The target is a TfoX N-terminal domain-containing protein from Dehalogenimonas, possibly just one domain of it.

Target sequence: MKWEKCSTELSATLAAATAGSPAQKRMMFGCPAYFINDNMVTGVHQSNIILRLSEADRRSMFKEFDEAAPFEPFSGRSMKEYLALPAVVSDNSTVFQSWLSKAFG

The binder is a nanobody of 118 residues, which starts as: QVQLQESGGGLVQAGGSLRLSCAASGSISSDHIMGWYRQAPGKEREFVAAIPWVGYTDYADSVKGRFTISRDNAKNTVYLQMNSLKPEDTAVYYCAVQRFGRRSPDYWGQGTQVTVSS

Structure prediction before any mutation:
């Protein structure tokens, strides 16, 4: 499996979207991750923006977007609290901001 | 609960090598990241390297290319191979365990001294 660096385009998008928020940025494994208190709420992994969402919000995302996926940074092992946003969401500023606000919630 | 037990520290000449080991007991799962930190006298504890259950590793810029972190999941053990050691690598090295998505480690070892003489 080829290991890809995180998208610089998505990294810039997320930096802009989190500007002025209380989130603290850290680079983790070469990719930006944003923390509220002790928990990552959003970040970039390869070609996806990652969100920490409630179970209810995760169910809503999966119901609405066929391409939404569990976050699996370790081949086949999902991180239950997180999901990887599909491009249809992250490329639409209004939709993306709505979901990002739920992660800060 | 996780308990961490480091070994492999010691005195070594500049340019030499050491291999640190850290055995973890208790519940280690696939969402745990294991890592190494170090603290020199009078300085803050700083990140050295981290390794998730599977996948890629992360390193501080100051040790890239010289240090290699590895992990044996069957033994719940993390290793730090330290090559081309320099006097500035002198520090107490701490093993650490952190759940993925947490900002900082949840569990720390007692530390092992590494001293690099010039």
């Amino acid at each position: 499996m080829k290991w890809e660096k995180c998208s610089t385009e998505l990294s810039a998008t997320l930096a802009a979207a989190t500007a002025g928020s209380p989130a603290q940025k850290r680079m983790m494994f070469g990719c930006p991750a944003y923390f509220i208190n002790d928990n990552m709420v959003t970040g970039v992994h390869q070609s996806n923006i990652i969100l920490r969402l409630s179970e209810a919000d995760r169910r809503s995302m999966f119901k609405e977007f066929d391409e939404a996926a569990p976050f699996e940074p370790f081949s086949g092992r999902s991180m239950k609290e997180y999901l990887a946003l599909p491009a249809v969401v992250s490329d639409n500023s209004t939709v993306f901001q709505s979901w990002l606000s739920k992660a800060f919630g | 609960q996780v308990q961490l037990q480091e070994s492999g520290g010691g005195l070594v000449q500049a340019g030499g090598s050491l291999r640190l080991s850290c055995a973890a007991s208790g519940s280690i799962s696939s969402d745990h990241i294991m890592g190494w930190y170090r603290q020199a006298p009078g300085k803050e504890r700083e990140f050295v390297a981290a390794i998730p259950w599977v996948g890629y590793t992360d390193y501080a810029d100051s040790v890239k290319g010289r240090f290699t972190i590895s992990r044996d999941n069957a033994k719940n053990t993390v290793y730090l191979q330290m090559n081309s050691l320099k006097p500035e690598d002198t520090a107490v090295y701490y093993c650490a365990v952190q759940r993925f998505g947490r900002r900082s480690p949840d569990y720390w070892g007692q530390g092992t001294q590494v001293t690099v003489s010039s």

The target's site spans strands, carrying Arg26, Met28, Phe35 and Met40, and loops, carrying Trp3, Phe29, Asp38, Phe71, Phe74, Arg77 and Met79. Numbering runs sequentially along each chain, not by an antibody convention. All structures and binding effects here are computed predictions, not experimental findings. Each candidate is compared with the parent sequence, the best design so far.

## Arg103 to Leu and Ser104 to Thr

Both substitutions sit in the binder's CDR3 loop, whose initial contacts are unknown because the starting design cannot be placed reliably on the target. True or false: the pair weakens binding? False; predicted binding strengthens, and both enter the parent sequence.

Leu103 rests against the target's Arg26, Phe35 and Asp38. Its backbone hydrogen-bonds to Asp38, as do the backbone and side chain of Thr104. This probably anchors the loop, though neither substitution can take the credit alone.

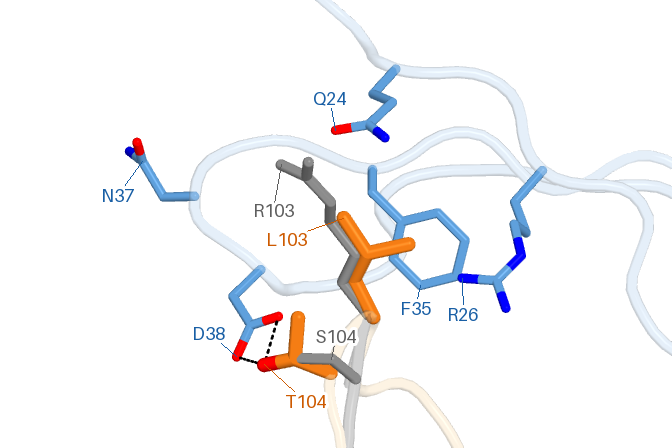
Arg103 to Leu and Ser104 to Thr near target Arg26, Phe35 and Asp38, with old side chains gray, new ones orange and target residues blue. Dashes in these pictures mark polar contacts in a single prediction; only those that persist from model to model count as bonds in the text.

## Gly101 to Trp

Gly101 in CDR3 hydrogen-bonds to the target's Met40, backbone to backbone. Would tryptophan boost affinity? No, predicted affinity goes down, and glycine stays.

Tryptophan keeps that bond and reaches target Met79 and Tyr82, but the binder's Phe100 loses its packing against Met40. Adding a side chain may disturb how the loop sits.

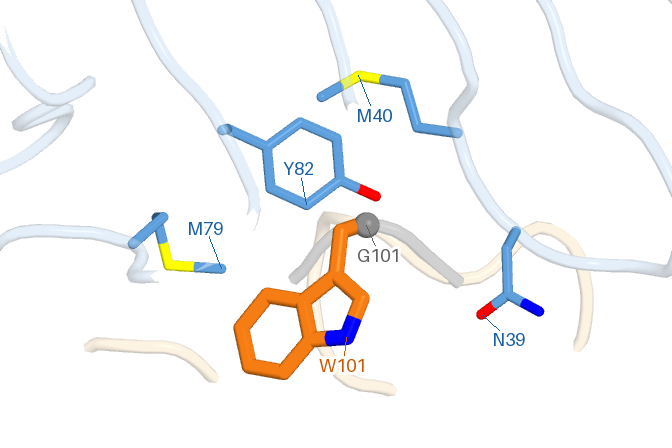
Gly101 to Trp, with target Met40, Met79 and Tyr82.

## Phe100 to Arg

Phe100 in CDR3 nestles among the target's Met40, Phe71, Pro73, Phe74 and Met79. Which binds more tightly, the arginine candidate or the parent sequence? The parent, by a wide predicted margin, so it stands.

The candidate has no dependable docked position. Presumably a flexible, charged side chain cannot replace an aromatic ring in such greasy surroundings.

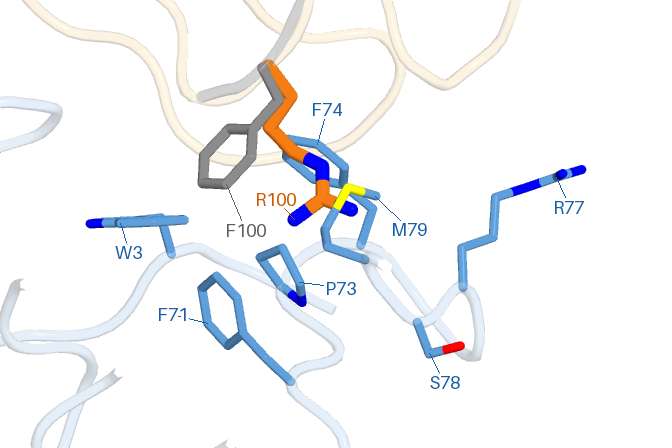
Phe100 to Arg, overlaid on the parent's pose, with target Phe71, Phe74 and Met79.

## Arg102 to His

Arg102 in CDR3 forms a salt bridge with the target's Asp38. Does the histidine candidate lose affinity? No, predicted affinity is about level, and without a gain the parent keeps arginine.

Histidine only brushes target Phe35, Asp38 and Asn39. The binder also loses some backbone hydrogen bonding from positions 103 and 104 to Asp38, and Phe100's contact with target Pro73. The salt bridge therefore seems dispensable.

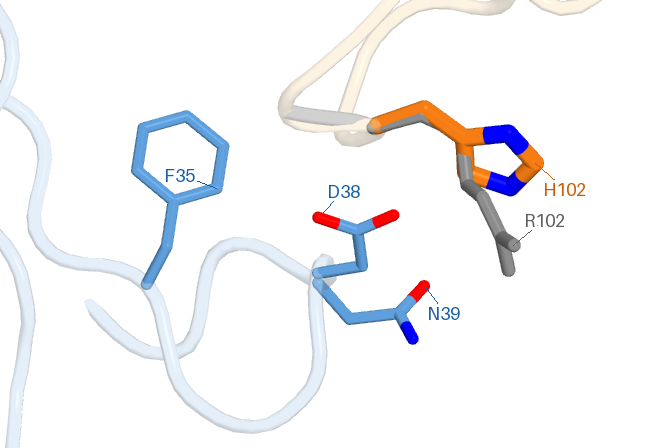
Arg102 to His, with target Phe35, Asp38 and Asn39.

## Ile33 to Gln

Ile33 in CDR1 lies against the target's Phe29. Should we expect worse binding with glutamine? No, it is predicted to bind better, and Gln33 joins the parent sequence.

Glutamine still meets Phe29, while contacts shift around it. Binder Asp31 gains target Phe74, and binder Val54 gains Trp3 and Phe29; binder Pro52 leaves Phe74, and binder Asp58 leaves Phe29. The benefit may come from this resettling of the loops.

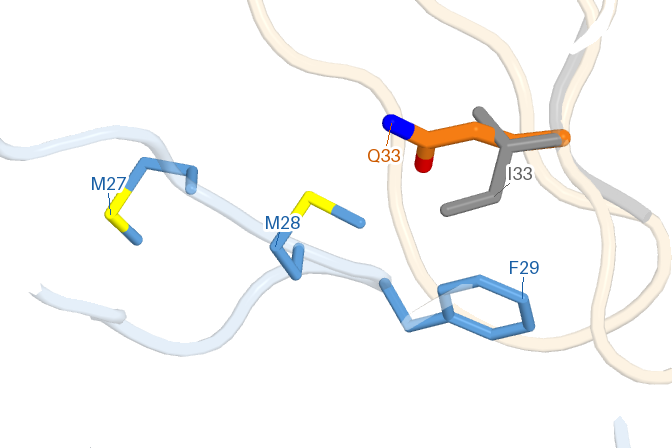
Ile33 to Gln, with the old binder overlaid on the new pose beside target Met27, Met28 and Phe29.

## Phe100 to Asp

The binder's Phe100 now touches target Trp3, Met28, Phe29, Met40, Phe71, Phe74 and Met79, and its backbone hydrogen-bonds to Arg77. True or false: aspartate here makes a weaker binder? True, far weaker in the prediction, and it is dropped.

Aspartate contacts Phe29 and Met79 and forms a salt bridge with Arg77, while the binder's Asp31 loses its own bridge to that arginine. Trading one charge pair for another probably does little to repay the lost hydrophobic packing.

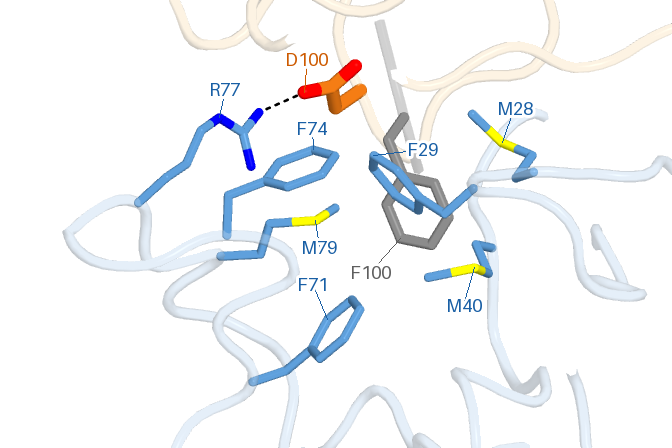
Phe100 to Asp, with target Phe29, Arg77 and Met79.

## Phe100 to Ile and Arg102 to Ala

In CDR3, Phe100 fills the hydrophobic pocket, while Arg102 bonds to target Asp38 and Asn39. Would isoleucine and alanine in their places raise affinity? No, computed affinity falls steeply, and neither is kept.

No trustworthy complex emerges. Losing both the ring and the polar contacts may unseat the loop, but this candidate cannot separate the two effects.

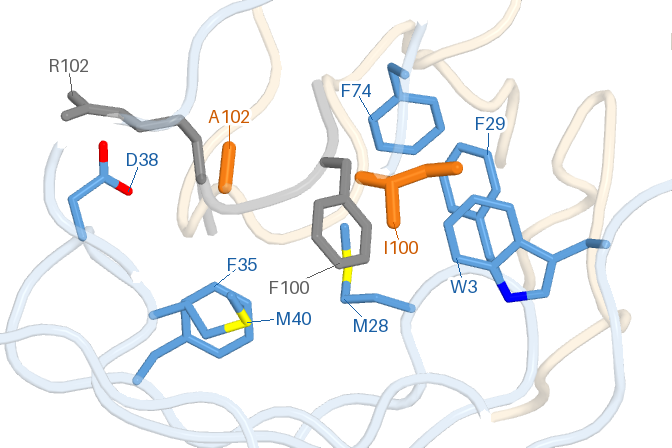
Phe100 to Ile and Arg102 to Ala, overlaid on the parent's pose, with target Phe29, Asp38, Met40 and Phe74.

## Leu103 to Val

Leu103 in CDR3 leans on the target's Arg26, Phe35 and Asp38. Which holds the target more tightly, the valine candidate or the parent sequence? The parent is predicted to, by a long way, and leucine remains.

Valine keeps the same partners and backbone hydrogen bonds, so the contacts do not explain the loss. Perhaps a side chain that branches right beside the backbone fits poorly here.

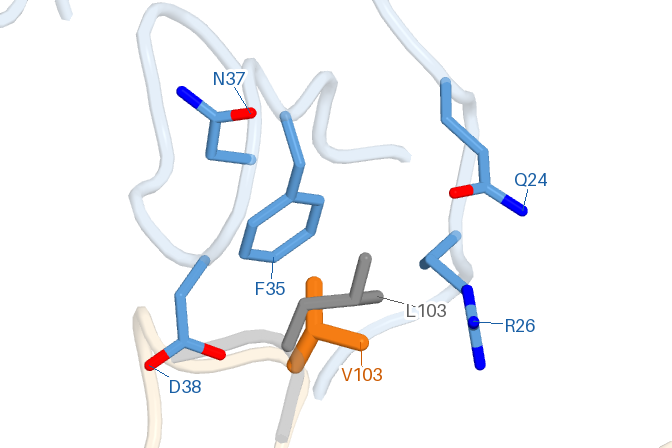
Leu103 to Val, with target Arg26, Phe35 and Asp38.

## Asp31 to Gly

Asp31 in CDR1 sits against target Phe74 and forms a salt bridge with Arg77. Does glycine cost affinity? Yes, modelled affinity drops, so aspartate stays.

Glycine merely grazes target Phe29, Phe74 and Arg77, and the binder's Arg99 no longer rests on Arg77. The acid may help hold that target arginine in place.

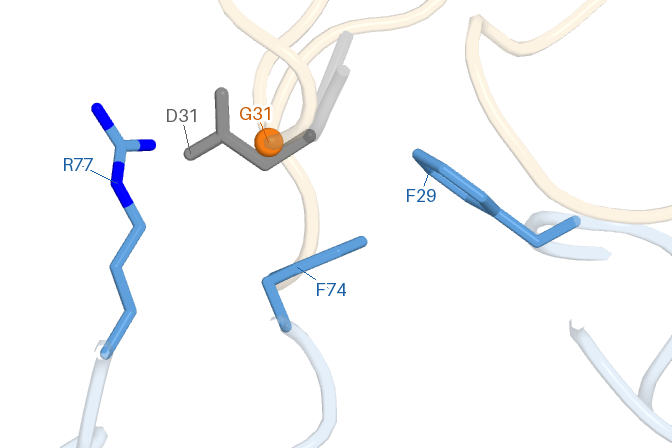
Asp31 to Gly, with target Phe29, Phe74 and Arg77.

## Phe100 to Ile

Here isoleucine replaces the binder's pocket-filling Phe100 with no other substitution. Should this candidate bind worse than the parent sequence? Yes, it is predicted to, and it is set aside.

Isoleucine touches target Phe29, Pro73, Phe74 and Met79 but misses Trp3, Met28, Met40 and Phe71. Hydrophobicity seems to replace only part of what the ring supplies. The loss is milder than when Arg102 to Ala comes too, suggesting that alanine adds harm in that pairing.

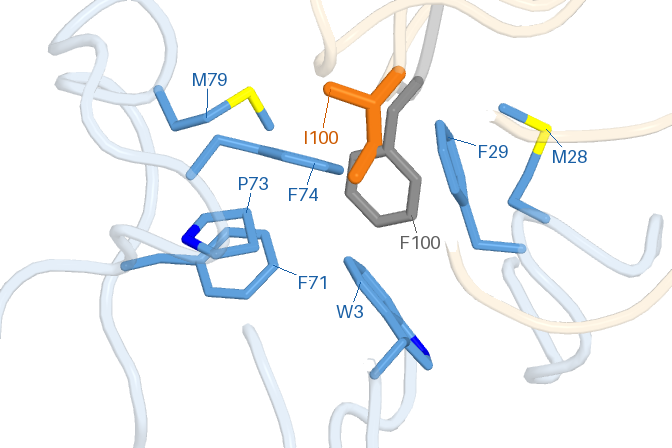
Phe100 to Ile, with target Phe29, Pro73, Phe74 and Met79.

## Gly101 to Arg

The binder's Gly101 meets target Met40 through its backbone alone. True or false: arginine here weakens binding? True, and the predicted loss is large, so the parent is unchanged.

The candidate cannot be docked with confidence, leaving no contacts to inspect. As with tryptophan, the loop may struggle to accommodate a side chain.

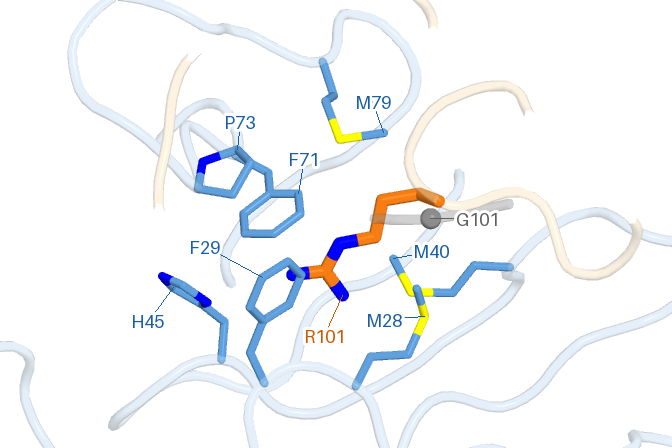
Gly101 to Arg, overlaid on the parent's pose, with target Met40, Phe71 and Met79.

## His32 to Ala and Thr104 to Lys

His32 in CDR1 hardly reaches target Phe29, while Thr104 in CDR3 hydrogen-bonds to target Asp38. Would alanine and lysine, respectively, boost affinity? No, predicted affinity stays about level, and neither is adopted.

Ala32 remains peripheral. Lys104 keeps the backbone bond to Asp38 and lies against it, without threonine's side-chain bond. The backbone may be what matters at 104, although the substitutions could offset each other.

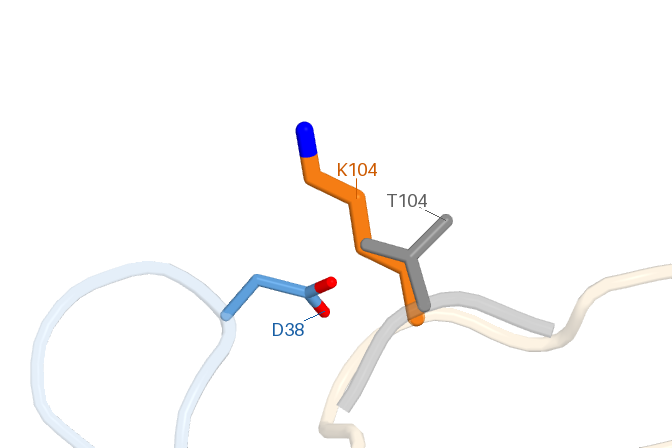
Thr104 to Lys, with target Asp38.

## Leu103 to Glu

The binder's Leu103 touches Phe35 and both a positive and a negative target residue, Arg26 and Asp38. Which binds more tightly, the glutamate candidate or the parent sequence? The prediction favors the parent, which is retained.

Glutamate preserves the packing partners and backbone bonds and adds a salt bridge to Arg26, but brings its charge close to Asp38. That repulsion, with the cost of shedding water, probably outweighs the bridge.

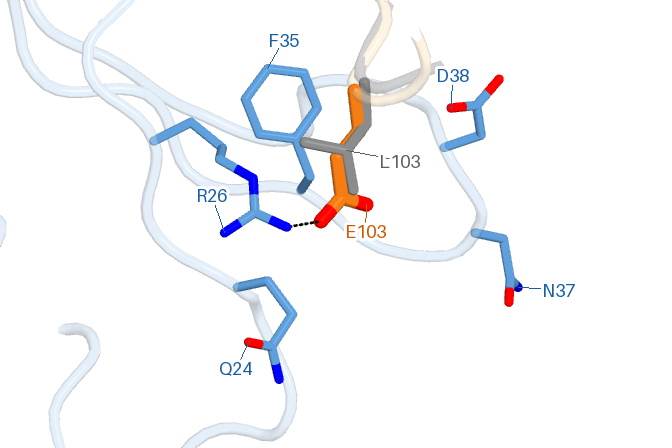
Leu103 to Glu, with target Arg26, Phe35 and Asp38.

## Leu103 to Ser

Serine is small and polar beside the binder's Leu103, which spans target Arg26, Phe35 and Asp38. Does this substitution lose affinity? Yes, computed affinity falls, and leucine stays.

Serine keeps Phe35 and the backbone bonds and adds a hydrogen bond to Asp38, but gives up packing against Arg26 and Asp38. Leucine's nonpolar bulk seems more useful, though valine's larger loss suggests that shape also counts.

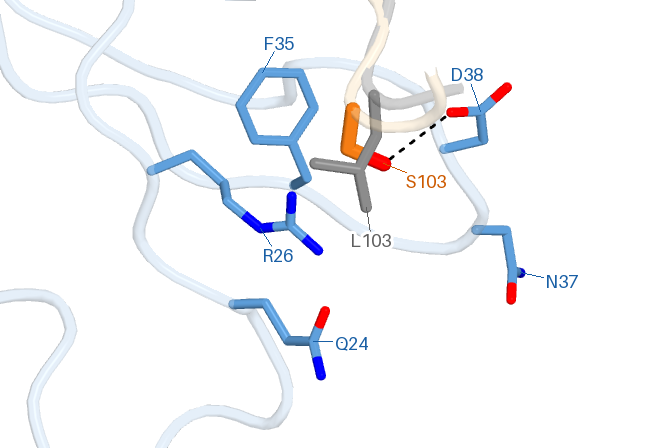
Leu103 to Ser, with target Arg26, Phe35 and Asp38.

## Gly101 to Ser

Serine adds a small side chain where the binder's Gly101 pairs with the backbone of target Met40. Should we expect worse binding? Yes, far worse in the prediction, so glycine is kept.

The backbone bond survives and serine touches target Tyr82, while binder Arg99 parts from target Arg77. Since serine fares worse than tryptophan, size alone is no explanation. The loop may need a backbone shape that glycine adopts most easily.

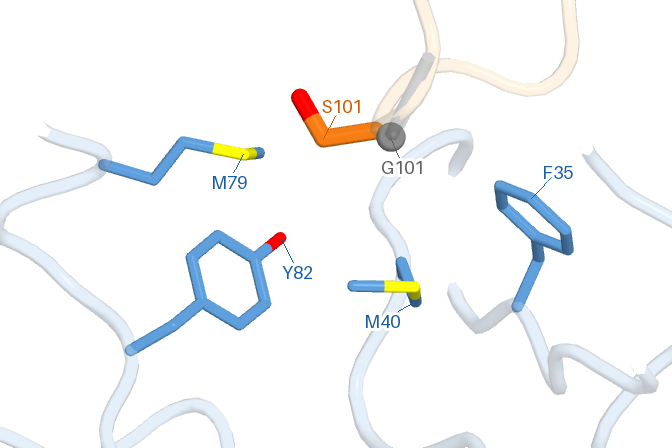
Gly101 to Ser, with target Met40 and Tyr82.

## Arg99 to Thr

Arg99 in CDR3 lies against the target's Arg77, placing positive charges close together. True or false: threonine here makes a weaker binder? True, predicted binding weakens, and arginine remains.

Threonine leaves Arg77 and only skims target Met28. The packing between the arginines may be worth more than their repulsion costs, perhaps because the binder's Asp31 tempers the charge.

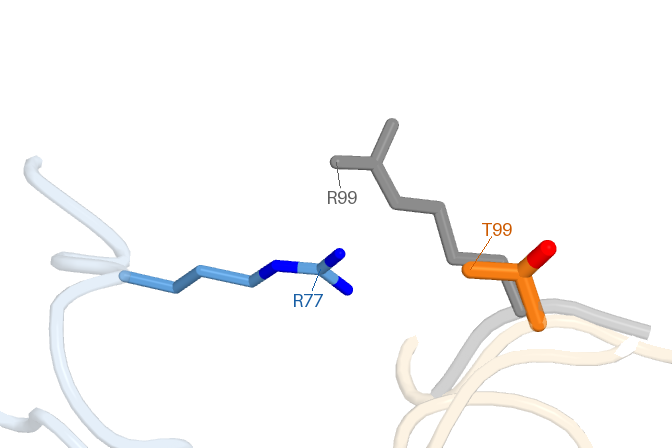
Arg99 to Thr, with target Arg77.

## Val54 to Glu

Val54 in CDR2 rests on the target's Trp3 and Phe29. Would glutamate boost affinity? Yes, predicted affinity goes up, and Glu54 is carried forward.

Glutamate makes only glancing contact with target Met1, Lys2, Trp3 and Phe29, while binder Asp58 regains its hydrogen bond to the backbone of Phe29. That bond, or a loose attraction to Lys2, may help, but the contacts do not settle the cause.

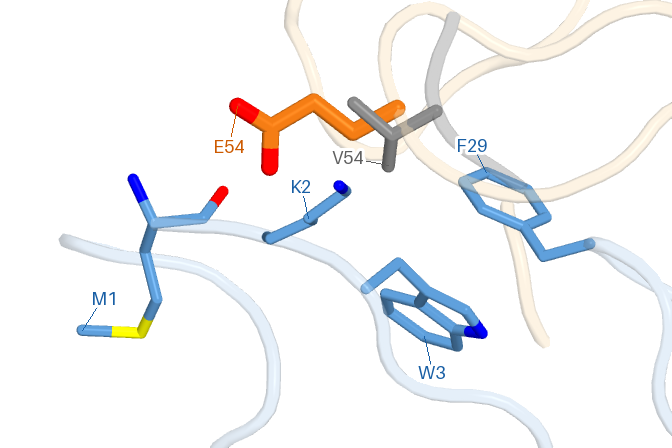
Val54 to Glu, with target Met1, Lys2, Trp3 and Phe29.

## What does this target want?

The best design overall is: QVQLQESGGGLVQAGGSLRLSCAASGSISSDHQMGWYRQAPGKEREFVAAIPWEGYTDYADSVKGRFTISRDNAKNTVYLQMNSLKPEDTAVYYCAVQRFGRLTPDYWGQGTQVTVSS

It carries Ile33 to Gln, Val54 to Glu, Arg103 to Leu and Ser104 to Thr. It is predicted to bind far better than the starting design, with moderate confidence in the modelled interface.

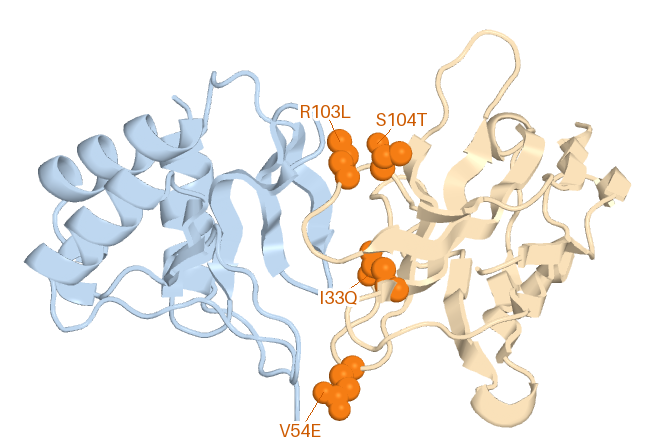
The whole final complex, with the target pale blue, the binder pale orange and side chains that differ from the start as orange spheres.

The predictions favor an interface carried by CDR3: an aromatic phenylalanine at 100 in the target's hydrophobic pocket, glycine at 101 against the backbone of target Met40, and leucine at 103 over target Arg26 and Phe35. The backbone at 103 and 104 bonds to target Asp38. Binder positions 102 and 104 look more forgiving, accepting histidine and, in a paired substitution, lysine respectively.

Around this core, the predictions favor the binder's Asp31 and Arg99 beside target Arg77, a polar glutamine at 33 against target Phe29, and an acidic glutamate at 54 on the rim. They argue against charge or a smaller aliphatic group at 100, against side chains small or large at 101, and against shortening or charging 103. A new salt bridge or hydrogen bond at 100 or 103 does not make up for the nonpolar fit it replaces in these models.